Minibinder edits against a thioesterase domain-containing protein

The starting design is a 76-residue minibinder that lays a strand and a helix against its target, a thioesterase domain-containing protein from Plantactinospora sp. KBS50. All structures and outcomes here come from computation, not from experiment.

Target sequence: MLGWSFGGIMAHAFATRLRAAGEPVDLLTIVDAYPAPPNPTPLDPRHAVAALLISLGITTDALELDAGQALDLATAQGHPVAALGRDRLAAMAITFAANVALQERYAVTRFTGDALLIESDLRHRLDSEAPGSWSPFITGSVDVVRINVPHGALLNPDPAATIAAAVTNRLTPLG

Starting design: RRRRRIIFYSPVDFLPEDIESRATLVDQLRDRANADITLVGAGDSDALRRLASRVGVRYEVRQSQPSAADLLDPPR

Predicted complex (target, then binder):
């Protein structure tokens, strides 16, 4: 199981269910994702657009933005998300808020096994200001590999090669 | 002897440039592990569908909160 960002939460949930059902999971890999901290502050829906922009590495002090203002900020900062246009950006903000709400409400159980956590050293602070720990939710060891790139760059070719090597080096050989 | 299966959960909210990056990761995982890759989205995404077609891997769509049936019937 490997999951990036919100996909890391899904990967943990799915791996946990498989192990509880007696199915083998050779490795759980989580790429730059964290469980909600204890007593999380719910994301205010009025802040969803701003929270999306910050997660993409777009600088803003504003807490309440509409998709048009978000597009203007992305354009001004030369961010590739501007190419999607206003309507796609609004849809992304809705999906992002839904995923944050699911992460906050996810009843995290314990995965039986070891995990690999890939961390961005340059993670944007809003996403990580109240990061949870996987330690309570993983019975084995959590091996951490840190990569000095922003969250959005973790799947670029060079970091992707590093992630692939880290995963394969930790897989049990096939019989 | 079964080939290793790797299930890759990816967010559906990504940019066109991210397609190349994710293709690289999928190709490297498949080659290094000699594995069958299944790409899974939290919702339906034309971008993920194009990625799966481009790299020749299976694409499956899951809801944002998996049910017990989804968890017991993993993507292929």
């Amino acid at each position: 199981m490997l999951g990036w960002s919100f996909g890391g939460i899904m990967a943990h949930a799915f791996a946990t269910r498989l192990r509880a059902a007696g199915e083998p999971v050779d490795l759980l890999t989580i790429v730059d994702a964290y469980p909600a901290p204890p007593n999380p502050t719910p994301l205010d829906p009025r802040h969803a657009v701003a929270a999306l922009l910050i997660s993409l590495g777009i600088t803003t002090d504003a807490l309440e933005l509409d998709a048009g203002q978000a597009l203007d900020l992305a354009t001004a900062q030369g961010h590739p998300v501007a190419a999607l246009g206003r309507d796609r950006l609004a849809a992304m903000a809705i999906t992002f808020a839904a995923n944050v709400a699911l992460q906050e409400r996810y009843a995290v159980t314990r995965f039986t096994g070891d995990a690999l956590l890939i961390e961005s050293d340059l993670r944007h602070r809003l996403d990580s200001e109240a990061p949870g720990s996987w330690s309570p939710f993983i019975t084995g060891s959590v091996d951490v590999v840190r990569i000095n790139v922003p969250h959005g760059a973790l799947l670029n070719p060079d970091p992707a090669a590093t992630i692939a090597a880290a995963v394969t080096n930790r897989l049990t050989p096939l019989g | 002897r079964r080939r290793r299966r790797i299930i890759f959960y990816s967010p559906v909210d990504f940019l066109p440039e991210d397609i190349e990056s994710r293709a690289t990761l999928v190709d490297q995982l498949r080659d290094r592990a000699n594995a069958d890759i299944t790409l899974v989205g939290a919702g339906d995404s034309d971008a993920l569908r194009r990625l799966a077609s481009r790299v020749g891997v299976r694409y499956e769509v899951r809801q944002s909160q998996p049910s017990a049936a989804d968890l017991l019937d993993p993507p292929r």

In the binder's first strand, Ile7 and Tyr9 form backbone hydrogen bonds with the target strand carrying Leu2 and Trp4, while binder Arg4 makes a salt bridge with target Asp26. The binder's first helix sets Leu25, Gln28, Leu29 and Arg32 along the target helix spanning Ala160 to Thr168. In the connecting loop, binder Leu15 rests against target Pro80, Val81 and Leu84.

Round 1 tries L25F and L71N. Binder Leu25 contacts target Ala160, Ile163 and Ala164, and Leu71, in the binder's third helix, contacts target Ala13. The modelled interface is about the same, and neither edit is kept. Phe25 reaches target Leu2 and Leu155 but gives up Ala164, while Asn71 leaves target Ala13, so gains and losses may cancel.

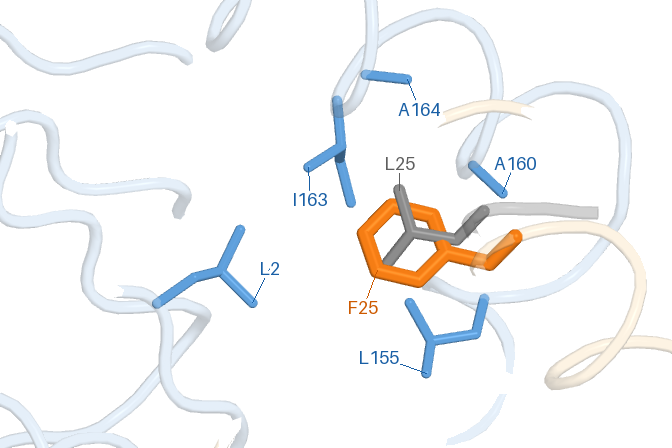
L25F, with the old side chain in gray, the new one in orange, and target Leu2, Leu155, Ala160, Ile163 and Ala164 in blue. These views use one predicted model apiece and draw its polar contacts as dashes; the text follows the consensus of the predictions, so the two can differ.

Round 2 combines V12P and A42V. Binder Val12, in the loop after the first strand, grazes target Thr95, and Ala42, in the binder's second strand, has no lasting contact. The modelled interface improves, making this the best design so far. Pro12 settles against target Thr95, Val42 meets target Met10, and binder Phe8 gains target Trp4. Proline may stiffen the loop while valine buries more nonpolar surface, though their contributions cannot be separated.

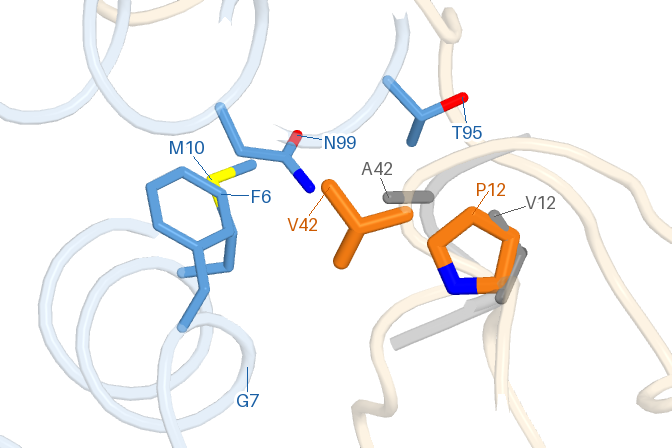
A42V and V12P, with target Met10, Thr95 and Asn99.

Round 3 introduces D13Y in the same loop and A33Y in the first helix. Binder Asp13 only brushes target Met92, as binder Ala33 does target Thr168 and Leu171. The pair is computed to be unfavorable and is dropped. Neither tyrosine can be placed reliably, so crowding by the large rings is only a guess.

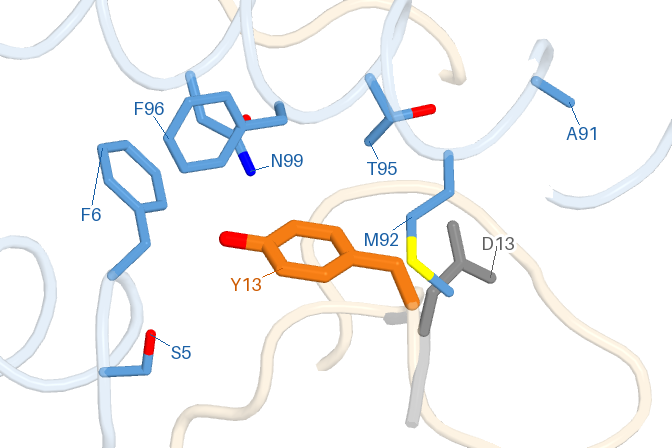
D13Y, with target Phe6, Met92, Thr95 and Phe96.

Round 4 tests D13Q and L15M, replacing the aspartate near target Met92 and the leucine on target Pro80, Val81 and Leu84. Little changes in the computed outcome, and the best design so far stands. Gln13 lies against target Met92 and binder Pro66 gains target Met10, but Met15 loses target Leu84, plausibly an even trade.

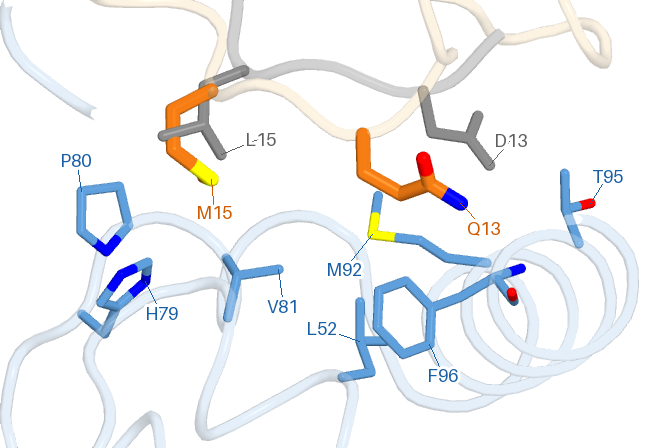
L15M and D13Q, with target Pro80, Val81 and Met92.

Round 5 makes R4K and R32E. Besides its salt bridge, binder Arg4 touches target Leu171 and Leu174 and hydrogen-bonds to the backbone of Thr172. Binder Arg32 lies across target Ala164, Ala165 and Thr168. The modelled interface deteriorates, so both arginines stay. Lys4 retains only the salt bridge and target Leu171, and Glu32 only target Thr168. Arginine's reach probably matters at one or both sites.

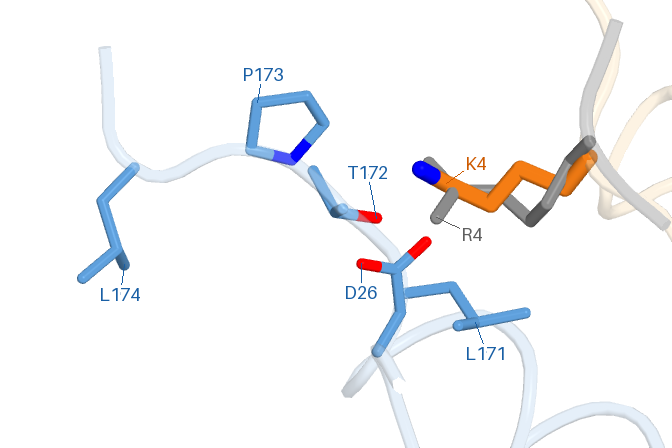
R4K, with target Asp26, Leu171, Thr172 and Leu174.

Round 6 pairs S21D with Q65I. Ser21, in the binder's first helix, touches target Leu155 and Asn156 and hydrogen-bonds to the Leu155 backbone. Binder Gln65, in a loop, skims target Ala98. The result is computed to be favorable, and both edits carry forward. Asp21 trades target Leu155 for Pro157, and Ile65 nestles against target Leu102 and Tyr106. Binder Gln63 and the Val42 backbone also gain hydrogen bonds to target Asn99. The new hydrophobic packing may be responsible, as may an aspartate near the start of a target helix, where negative charge is often welcome.

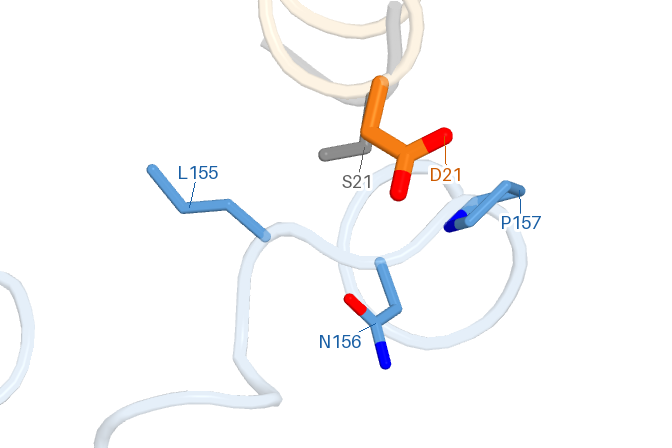
S21D, with target Leu155, Asn156 and Pro157.

Round 7 tries R62Q and I65L. Arg62, in the binder's third strand, lightly touches target Met10, while binder Ile65 sits on target Leu102 and Tyr106. The modelled interface deteriorates sharply, and the edits are discarded. Gln62 still grazes target Met10, and Leu65 keeps isoleucine's partners while adding target Arg105 and a backbone hydrogen bond to Arg17. Binder Pro11 loses target Phe6, but the contacts do little to explain so large a drop.

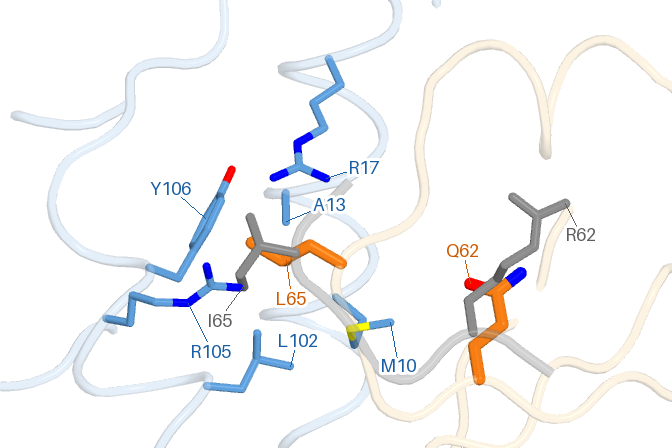
I65L and R62Q, with target Met10, Arg17, Leu102, Arg105 and Tyr106.

Round 8 brings R2N, in the binder's opening loop, and E17A, in its first helix. The old side chains just reach target Leu174 and Pro80, respectively. These edits are computed to be unfavorable and are not kept. Asn2 remains marginal and Ala17 has no steady partner. The contacts offer no clear cause, although both edits remove a charge.

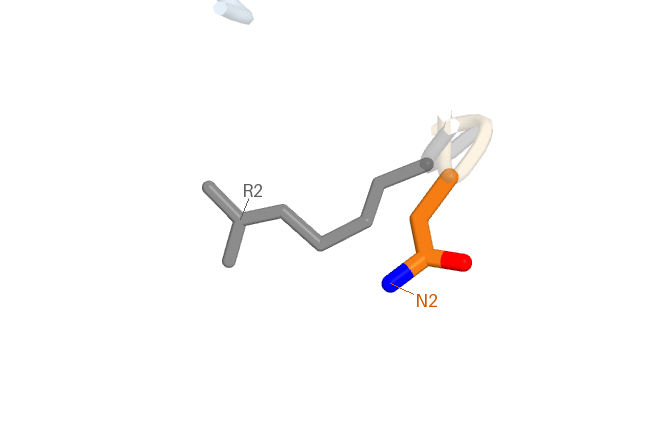
R2N, with no target residue close enough to be drawn.

Round 9 tests L15F and R32L. Binder Leu15 covers target Pro80, Val81 and Leu84, and binder Arg32 spans target Ala164, Ala165 and Thr168. The combination is computed to be strongly unfavorable and is set aside. Phe15 loses target Leu84, Leu32 holds only target Ala164, and the hydrogen bond from binder Val42 to target Asn99 disappears. Losing target Leu84 is tolerated in round 4, so the ring's bulk or the missing arginine seems a likelier cause.

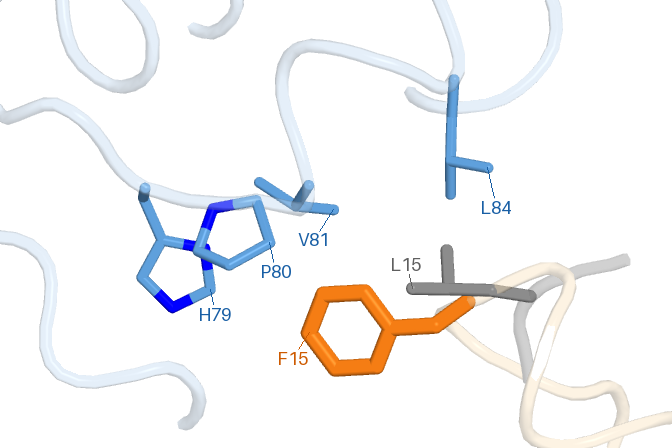
L15F, with target Pro80, Val81 and Leu84.

Round 10 combines I7F and Q28M. Binder Ile7 touches target Met1 and pairs with the Leu2 backbone, and binder Gln28 touches target Ala161. The modelled interface deteriorates greatly, and neither edit stays. Phe7 preserves the strand contacts and Met28 adds target Ala160 and Ala164, yet binder Pro11, Pro12 and Asp21 lose target Phe6, Thr95 and Pro157, respectively. Accommodating the new side chains may shift the binder.

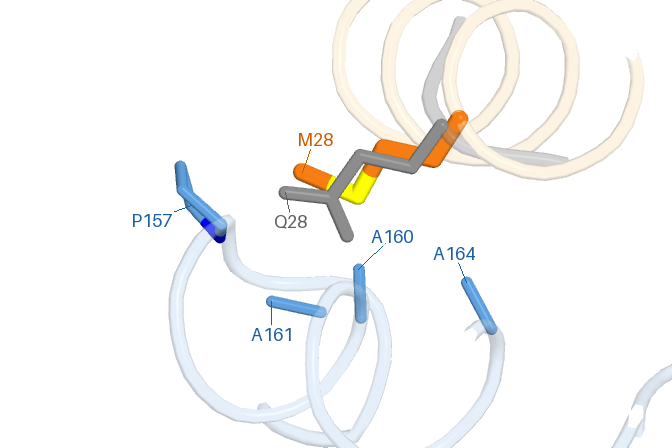
Q28M, with target Ala160, Ala161 and Ala164.

Round 11 makes A33N and Q63Y. Binder Ala33 scarcely reaches target Thr168 and Leu171, and Gln63, in a binder loop, hydrogen-bonds to target Asn99. Here the modelled interface improves, and both edits join the best design so far. Asn33 lies against target Thr168 and hydrogen-bonds to it, whereas Tyr63 gives up glutamine's bond and only brushes target Leu102. Binder Asp13 also gains packing and a hydrogen bond with target Trp4. An amide plausibly suits the polar threonine, though neither edit is tested alone.

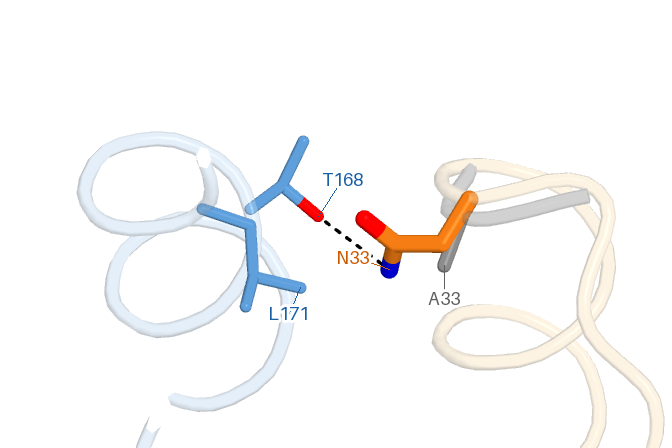
A33N, with target Thr168 and Leu171.

Round 12 tries D18E and L25F, both in the first helix. Binder Asp18 has no regular partner, and binder Leu25 sits on target Ala160, Ile163 and Ala164. Computed to be highly unfavorable, the pair is dropped. Glu18 finds no partner either, and Phe25 adds target Leu2 and Leu155, but binder Pro11 and Asp13 lose target Phe6 and Trp4. The ring may displace that loop indirectly, but L25F also appears in the neutral round 1, so D18E or the edits adopted since could matter.

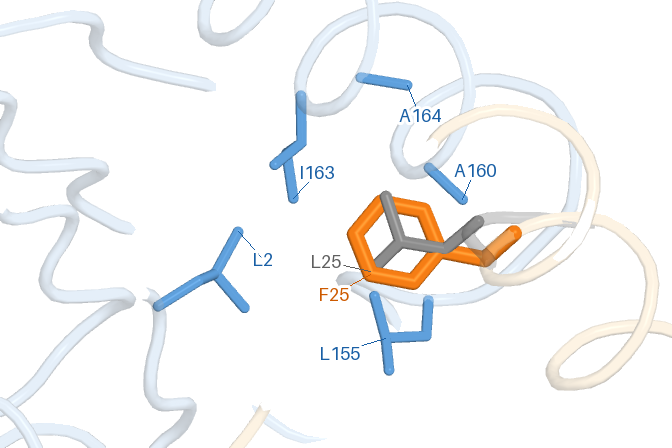
L25F, with target Leu2, Leu155, Ala160, Ile163 and Ala164.

Round 13 pairs F14Y with R62A. Binder Phe14, in the loop, and Arg62 make glancing contact with target Met92 and Met10, respectively. The modelled interface deteriorates markedly, leaving the best design so far in place. Tyr14 engages target Leu52, Leu56 and Met92, and Ala62 stays near target Met10, while binder Pro11 and Asp13 again lose target Phe6 and Trp4. Tyrosine may pull the loop away, or binder Arg62, also replaced in round 7, may have a role its contacts do not show.

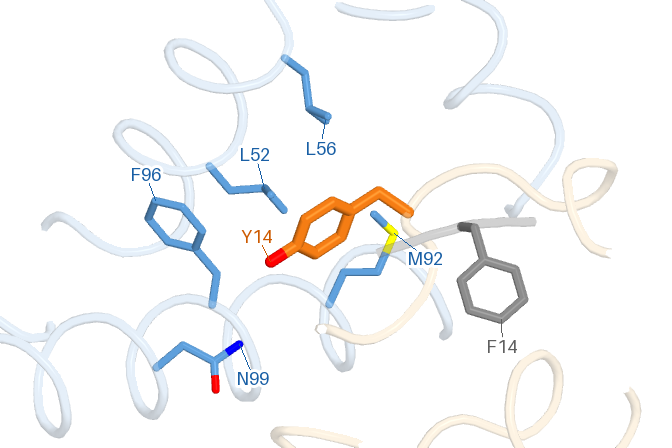
F14Y, with target Leu52, Leu56 and Met92.

Round 14 introduces Y9L and P66S. Binder Tyr9 lies among target Met1, Gly7, Met10, Ala11 and Phe14, and Pro66, in a binder loop, covers target Met10, Ala13 and Phe14. The edits are computed to be very unfavorable and are rejected. Leu9 keeps the strand pairing but loses target Phe14, Ser66 merely skims target Arg17, and binder Asp13 leaves target Trp4. Thinner hydrophobic cover on this target helix is the likely cost.

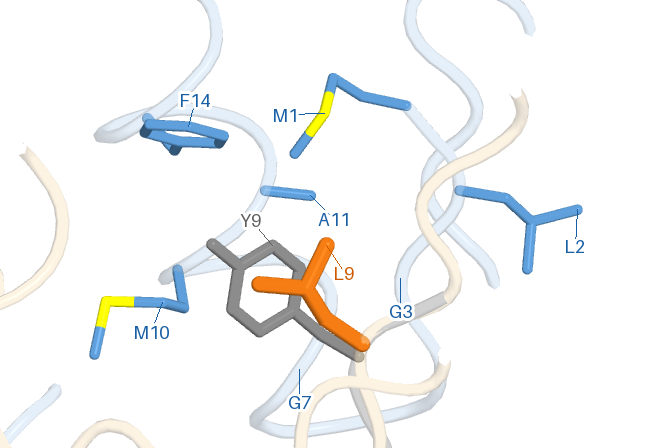
Y9L, with target Met1, Gly7, Met10, Ala11 and Phe14.

Round 15 tests L15V and N33Y. Binder Leu15 rests on target Pro80, Val81 and Leu84, and binder Asn33 hydrogen-bonds to target Thr168. The modelled interface deteriorates steeply, and neither edit is adopted. The predicted placement is too uncertain to give contacts. Round 3 shares both this uncertainty and binder Tyr33, which casts suspicion on the tyrosine without isolating it.

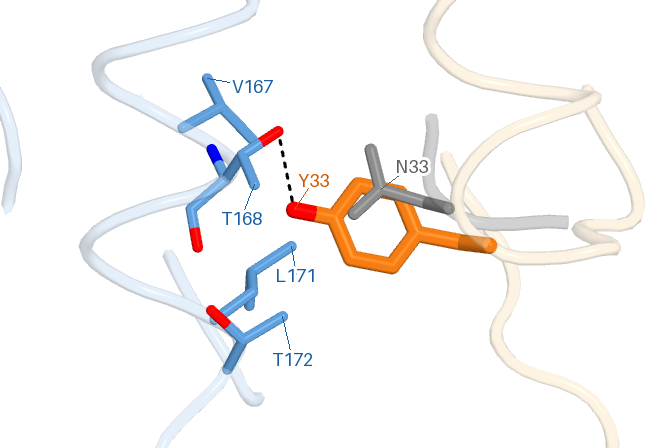
N33Y, with target Val167, Thr168, Leu171 and Thr172.

The best design overall comes from round 11 and carries V12P, S21D, A33N, A42V, Q63Y and Q65I. Its interface is confidently modelled and is computed to be far more favorable than the starting one.

Final design: RRRRRIIFYSPPDFLPEDIEDRATLVDQLRDRNNADITLVGVGDSDALRRLASRVGVRYEVRYSIPSAADLLDPPR

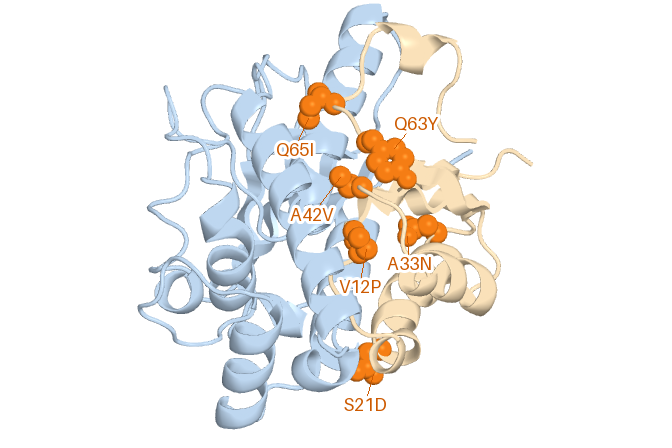
The final complex, with the target in pale blue, the binder in pale orange and the side chains that differ from the start as orange spheres.

Against this target, the predictions favor a binder strand that pairs with target Leu2 and Trp4, with Ile7 and aromatic Tyr9 supplying packing and a long, basic Arg4 reaching target Asp26. They favor compact nonpolar binder residues nearby: Pro12 on target Thr95, Val42 and Pro66 on target Met10, and Ile65 on target Leu102 and Tyr106. Leucine, or perhaps methionine, suits binder position 15. Along the binder's first helix, the preferred pattern is Asp21 by target Pro157, leucines at 25 and 29 on the nonpolar face, and then long Arg32 and hydrogen-bonding Asn33 at target Thr168.

Because the edits come in pairs, what to avoid is less certain. The predictions disfavor designs that put tyrosine at binder position 33, replace binder Arg32 or Arg62, or thin the cover on target Phe14. They also disfavor extra local contacts that come at the expense of the binder loop's hold on target Trp4 and Phe6.